# Fitting an antibody to the helix and sheet of 3-aminobutyryl-CoA ammonia lyase

This site asks a binder to cover hydrophobic surface while accommodating charges of both signs. It lies on 3-aminobutyryl-CoA ammonia lyase from Candidatus Fermentithermobacillaceae, where a helix adjoins a sheet with exposed backbone. Every structure and outcome here is computed, and none is measured.

Target: MDVTYGGGIVAGGTVVKWFGDLATELCIRYDGDEGLLAAYDLMEFKQPVHAGDYLEFTGRITGVGNRSRRIEMECHKVIVPDPDRGPTAAKVLPEPVLVARASGTVVAPKPKA

Starting antibody Fv: VH: QVQLVQSGSELKKPGASVKVSCKASEYNFTHYPMNWVKQAPGQGFEWMGWIKNSDGRPTYAQGFTGRFVFSLDTSVSTAYLQISSLKAEDTATYYCANEPILLMAYWGQGTTVTVSS VL: DVVMTQTPPSLPVNPGEPASISCRSSQSLYLSMSNDQLHWYLQKPGQSPQLLIYKAYNRKSGVPDRFSGSGSGTDFTLKISWVEAEDVGVYFCSQSLIPPDTFGGGTKLEIK

Folding the sequences together gives this model.
Amino acid sequence: MDVTYGGGIVAGGTVVKWFGDLATELCIRYDGDEGLLAAYDLMEFKQPVHAGDYLEFTGRITGVGNRSRRIEMECHKVIVPDPDRGPTAAKVLPEPVLVARASGTVVAPKPKA
Amino acid sequence: QVQLVQSGSELKKPGASVKVSCKASEYNFTHYPMNWVKQAPGQGFEWMGWIKNSDGRPTYAQGFTGRFVFSLDTSVSTAYLQISSLKAEDTATYYCANEPILLMAYWGQGTTVTVSS
Amino acid sequence: DVVMTQTPPSLPVNPGEPASISCRSSQSLYLSMSNDQLHWYLQKPGQSPQLLIYKAYNRKSGVPDRFSGSGSGTDFTLKISWVEAEDVGVYFCSQSLIPPDTFGGGTKLEIK
Repeated sequence: MDVTYGGGIVAGGTVVKWFGDLATELCIRYDGDEGLLAAYDLMEFKQPVHAGDYLEFTGRITGVGNRSRRIEMECHKVIVPDPDRGPTAAKVLPEPVLVARASGTVVAPKPKA
Repeated sequence: QVQLVQSGSELKKPGASVKVSCKASEYNFTHYPMNWVKQAPGQGFEWMGWIKNSDGRPTYAQGFTGRFVFSLDTSVSTAYLQISSLKAEDTATYYCANEPILLMAYWGQGTTVTVSS
Repeated sequence: DVVMTQTPPSLPVNPGEPASISCRSSQSLYLSMSNDQLHWYLQKPGQSPQLLIYKAYNRKSGVPDRFSGSGSGTDFTLKISWVEAEDVGVYFCSQSLIPPDTFGGGTKLEIK
């Protein structure tokens, strides 16, 4: 369940949860193991996210160490409601709008010899 | 819209060094990493790695961890690729690429480095 | 490293006809929150690459709707519903799921 604040704004903690899910999946696909998310170096909320916004997530592993994976992630708003045209109307933005980004480190399993 | 303008092509001898620049037109929107990509003549692309704007920390792909150095000067919205001890196999076109969704959506025009004795 | 295999390496096409380019990856590129991490680029003669399709299906702003992406997992296709003279160049697929990023060998599209 997503938490919203006044004005229909999606809580930042919800976006952080989605970044955590994304980071975990990236590590499963790379290592075959969830790893353990150890830290975020960066967590930025650039724009509010409102109920009804459609979001696009992008993430990648940007550094591979012996026991570590560095991960960069972004969340963009790509579709917004258009209530002036109707209650279910929406419009595709001409360009994605960055709403949040994160940099994190996952502790990876021991490498095989 | 982001534009990446690279420095001019260079003719070098083996053992020399080269420094390729890549200037971004809207640098304050480029909190994203700057990627570097190599395209040898008649060949495909090799991702060389990237440099993270927020801390200047480079990540190099395997095979590019020695003679290759990425750097960034945020005061002039410019990224640099320096290649030392040039070898004939370094002959290629080098591209910078930047991007708001962690993809290489915007590419510079390329800088051809030719290493010839 | 993820191997990206493109076919065909050369694709001569009459103007107005459809074209189809295949890209196969050595492992799945699926990412459940973000579509498949497969991207298509066009390098026109004498130019740098331009992004056409990202995350398998999404057209970059300004790309004509005659370009479309399909496929999932390990098998992907770029389709051009009708080829125009401006479409000539070398098409590349790439993946960004498993470092390092890797590219297909390219498909040179030519007008017959």

Binder residues carry HC or LC, for heavy or light chain, and unprefixed residues are the target's. Numbering is sequential along each chain. Each candidate is built on and compared with the reference, the best design so far.

## The face of the sheet

The first candidate, with HC K52N, HC L102N and LC S34Q, is predicted to be less able to bind the target. HC K52 gives up its salt bridge to E72. HC L102 lay across T58 to R60 and E72 to E74, whereas asparagine reaches only T58. LC Q34 keeps the hydrogen bond to the F57 backbone and adds packing, apparently too little to compensate.

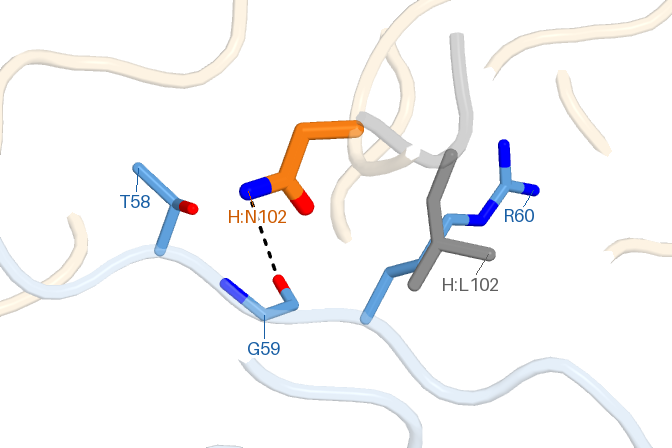
HC L102N beside T58, G59 and R60, with the old side chain gray, the new one orange and target residues blue. Each close-up shows one of several predicted models, with close polar atoms joined by dashes; only those that persist from model to model count as bonds in the text.

With HC Y32P and HC I101M in place, the reference is expected to be outperformed. Proline forfeits the tyrosine's packing on E74. But where isoleucine only grazed the sheet, the longer, flexible methionine settles against E56, H76 and P96, and its backbone hydrogen-bonds to E74. That reach may explain the gain, though neither edit is tested alone. Both carry forward.

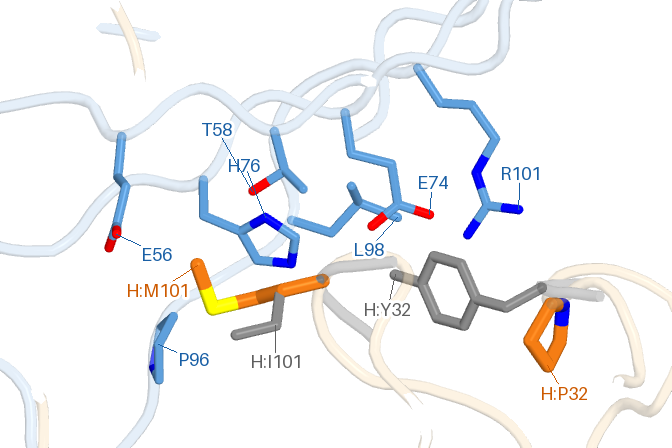
HC I101M and HC Y32P near E56, E74, H76, P96 and R101.

## Around R60 and T62

Predicted binding deteriorates sharply after HC W50Y, LC S32P and LC D101S. No reliable pose emerges, so I can only say what is removed: a tryptophan against T62 and E72, a serine hydrogen-bonded to E25, and an aspartate paired with R60. Proline also lacks a backbone NH to donate.

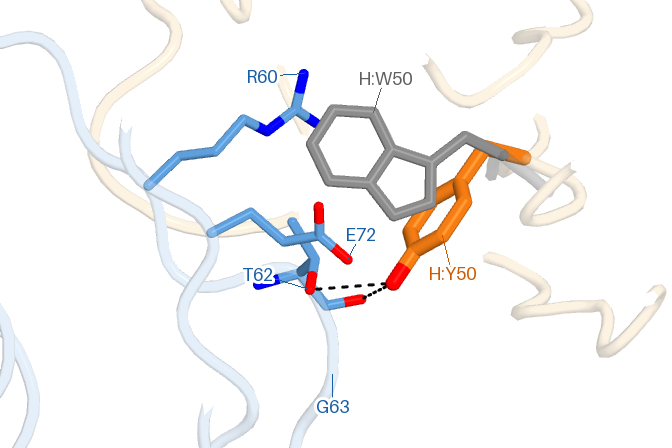
HC W50Y with R60, T62, G63 and E72.

With LC S96D and LC D101Q, the modelled association seems to weaken. The salt bridge to R60 moves from LC position 101 to 96, leaving the glutamine with little contact. Meanwhile HC T59 loses its hold on T62, so relocating the charge may disturb the neighbouring fit.

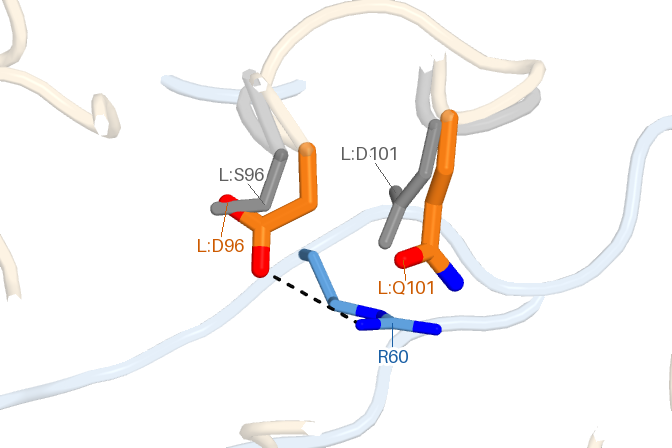
LC S96D and LC D101Q around R60.

The interaction computed for HC S54N, LC S32A and LC S96L loses strength against the reference. Alanine keeps only the backbone hydrogen bond to E25, leucine trades packing on R60 for a backbone hydrogen bond, and asparagine merely brushes L42. Packing on L22, T62 and R70 also goes, and no single cause stands out.

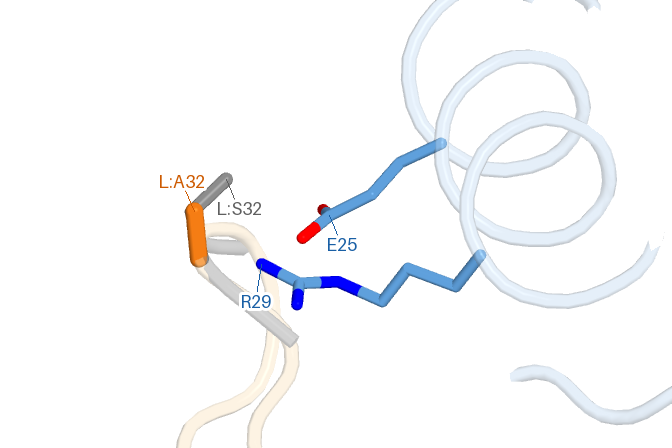
LC S32A beside E25 and R29.

The HC D55H and HC T59N candidate is predicted to be about as able to bind as the reference, which stays. Histidine removes a negative charge near D41. Asparagine packs on T62 and G63 but loses threonine's hydrogen bond to the T62 backbone. These effects may cancel, or each may matter little.

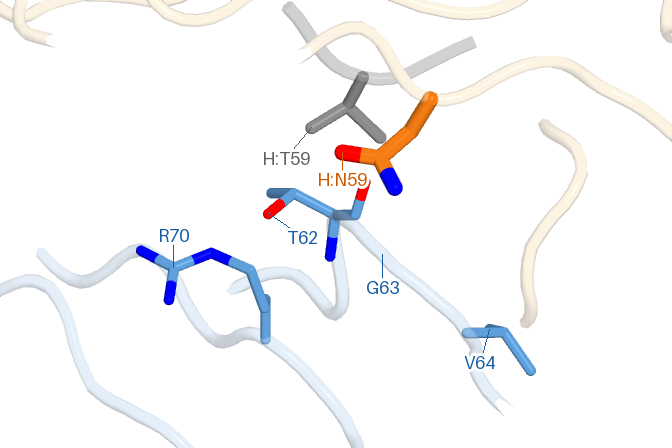
HC T59N near T62, G63, V64 and R70.

If HC L102R and LC S96E go in, the reference is expected to remain by far the better binder. The candidate has no trustworthy pose. Both original residues pack on R60, and I suspect that crowding two long, charged side chains there is costly, especially an arginine replacing the leucine on the sheet.

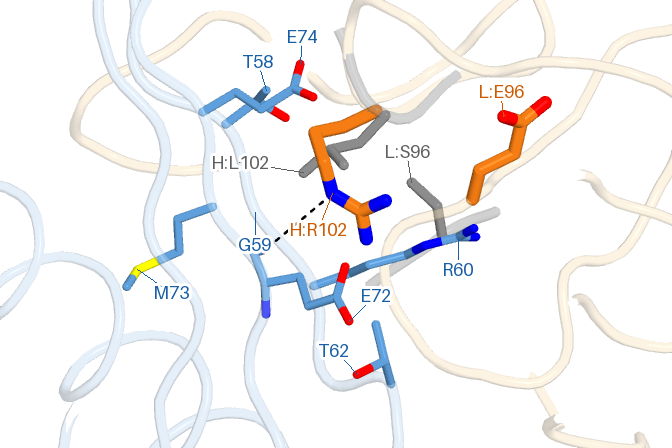
HC L102R and LC S96E with T58 to R60 and E72 to E74.

## The strand from E56 to T62 and the adjoining helix

Computed binding improves after LC N58K and LC P99V. Lysine turns an idle position into a salt bridge with E56. Proline packed on Y30 and I61, whereas valine packs on T62 and makes a backbone-to-backbone hydrogen bond with I61, plausibly using the NH that proline lacks. HC E99 also pairs with R60. Either edit could be responsible, and both enter the reference.

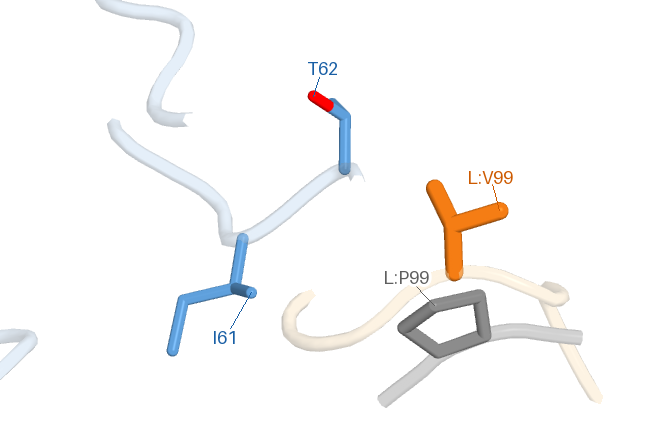
LC P99V against I61 and T62.

With HC L102F and LC M33I, the predicted association deteriorates greatly. Phenylalanine touches more of the sheet, adding G59 and E72. Isoleucine keeps L22 and F57 but loses methionine's contacts with W18, D21 and E25. LC K55 also lets go of E56, F57 and T58. The ring may be too bulky, or the branched isoleucine too short.

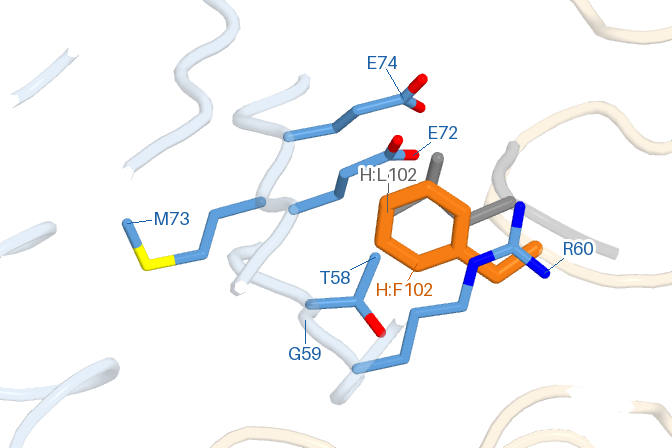
HC L102F over T58 to R60 and E72 to E74.

The modelled interaction for HC L102F, LC L31I and LC M33I loses strength against the reference, though less severely. The two repeated edits make the same contacts as before, while LC I31 adds R29 to leucine's packing on E25 and L26. Since LC L31I alone separates these two candidates, it appears helpful in this background.

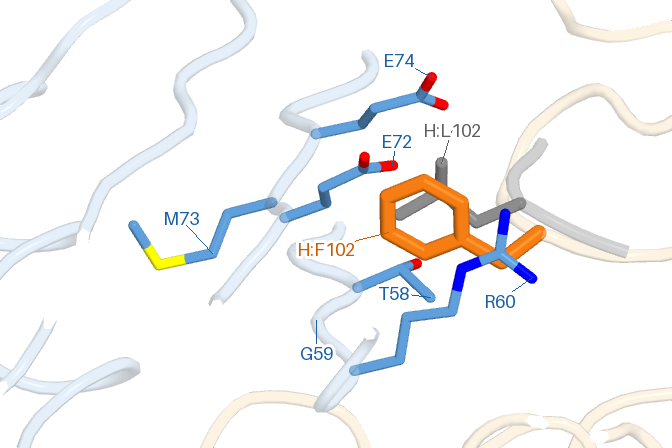
HC L102F, in the candidate that includes LC L31I, with T58, R60 and E72 to E74.

The LC S34D, LC S96R and LC V99G candidate is predicted to be much less able to bind. Aspartate loses serine's hydrogen bond to the F57 backbone. Arginine makes a backbone hydrogen bond to R60 but brings like charges together. Glycine keeps the I61 hydrogen bond, yet has no side chain to rest on T62. All three could contribute.

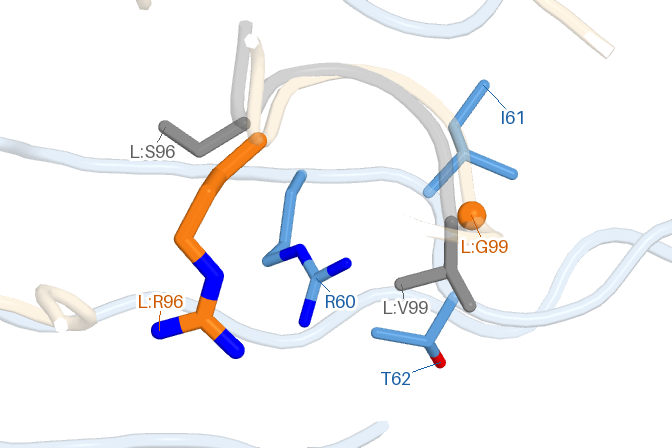
LC V99G and LC S96R near R60, I61 and T62.

## The rim of the sheet and the helix

Given HC M101S and LC L97P, the reference is expected to stay far ahead. Serine hydrogen-bonds to H76 but surrenders methionine's packing on H76 and P96, and HC H31 loses R101. Proline preserves the backbone bond to I61, so I lean toward lost packing as the cause, although loop stiffening could contribute.

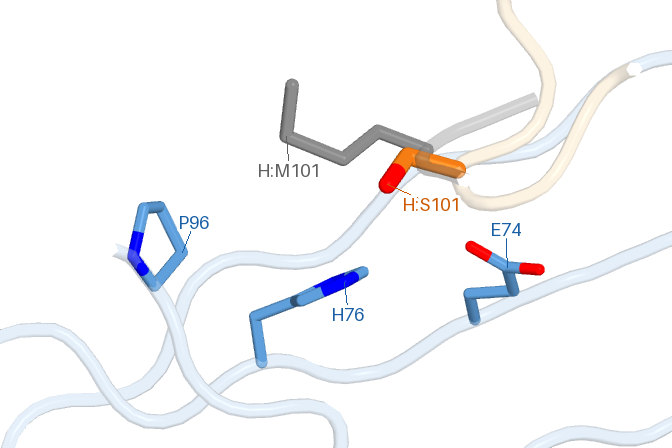
HC M101S beside E74, H76 and P96.

Predicted binding declines after HC T30L, HC H31Y and LC L97Q. HC position 30 makes no lasting contact either way. Tyrosine still packs on R101 but lacks histidine's hydrogen bond, a plausible cost. Glutamine keeps the I61 bond and adds packing on L26, while elsewhere LC M33 slips off F57.

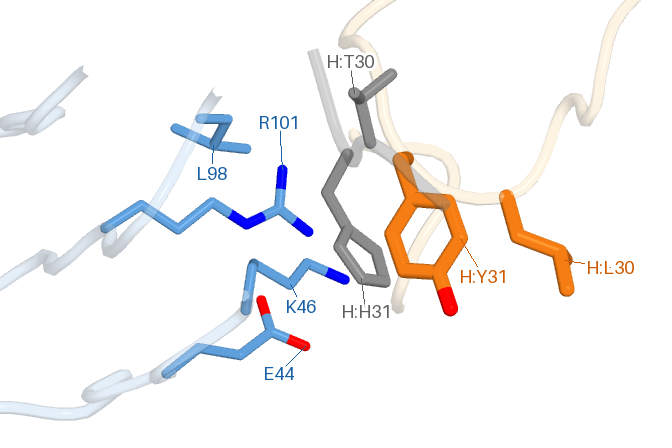
HC H31Y and HC T30L near E44, K46, L98 and R101.

With HC P100L, LC L31I and LC S32K, the computed association seems to improve. Isoleucine again extends the helix packing to R29. Lysine retains only the backbone bond to E25, so serine's side-chain bond looks dispensable. HC L100 scarcely meets the target, though its neighbours HC M101 and HC L102 gain packing on E56 and G59. All three edits are kept, with the earlier comparison pointing to LC L31I as one contributor.

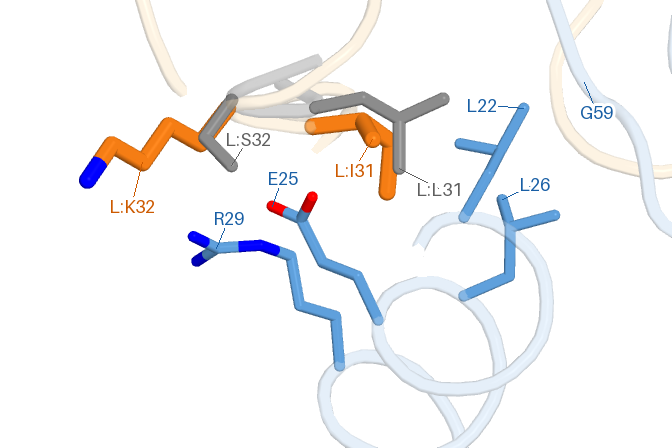
LC L31I and LC S32K along L22, E25, L26 and R29.

## What the site asks of a binder

That candidate is the best overall, with a confidently modelled interface and predicted binding far better than the start. It carries HC Y32P, HC P100L, HC I101M, LC L31I, LC S32K, LC N58K and LC P99V.

Final design: VH: QVQLVQSGSELKKPGASVKVSCKASEYNFTHPPMNWVKQAPGQGFEWMGWIKNSDGRPTYAQGFTGRFVFSLDTSVSTAYLQISSLKAEDTATYYCANELMLLMAYWGQGTTVTVSS VL: DVVMTQTPPSLPVNPGEPASISCRSSQSLYIKMSNDQLHWYLQKPGQSPQLLIYKAYKRKSGVPDRFSGSGSGTDFTLKISWVEAEDVGVYFCSQSLIVPDTFGGGTKLEIK

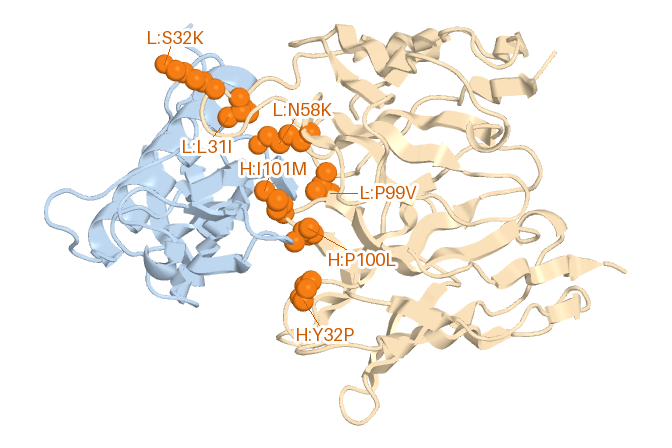
The final complex, with the target pale blue, the binder pale orange and side chains changed from the start as orange spheres.

The predictions favor nonpolar side chains of particular shapes: leucine at HC 102 across the sheet, methionine at HC 101 against H76 and P96, methionine at LC 33 reaching W18, and isoleucine at LC 31 along the helix. Around them they favor complementary charges, with LC K55 and LC K58 at E56, HC K52 at E72 and HC E99 at R60. HC H31 hydrogen-bonds to R101, while LC 97 and LC 99 pair with the I61 backbone, with valine at LC 99 also covering T62.

They argue against polar, charged or aromatic replacements for HC L102, shorter substitutes for either methionine, and charged or larger residues at LC 96 near R60. Because these edits were all tried in combination, the case against any one of them remains an inference.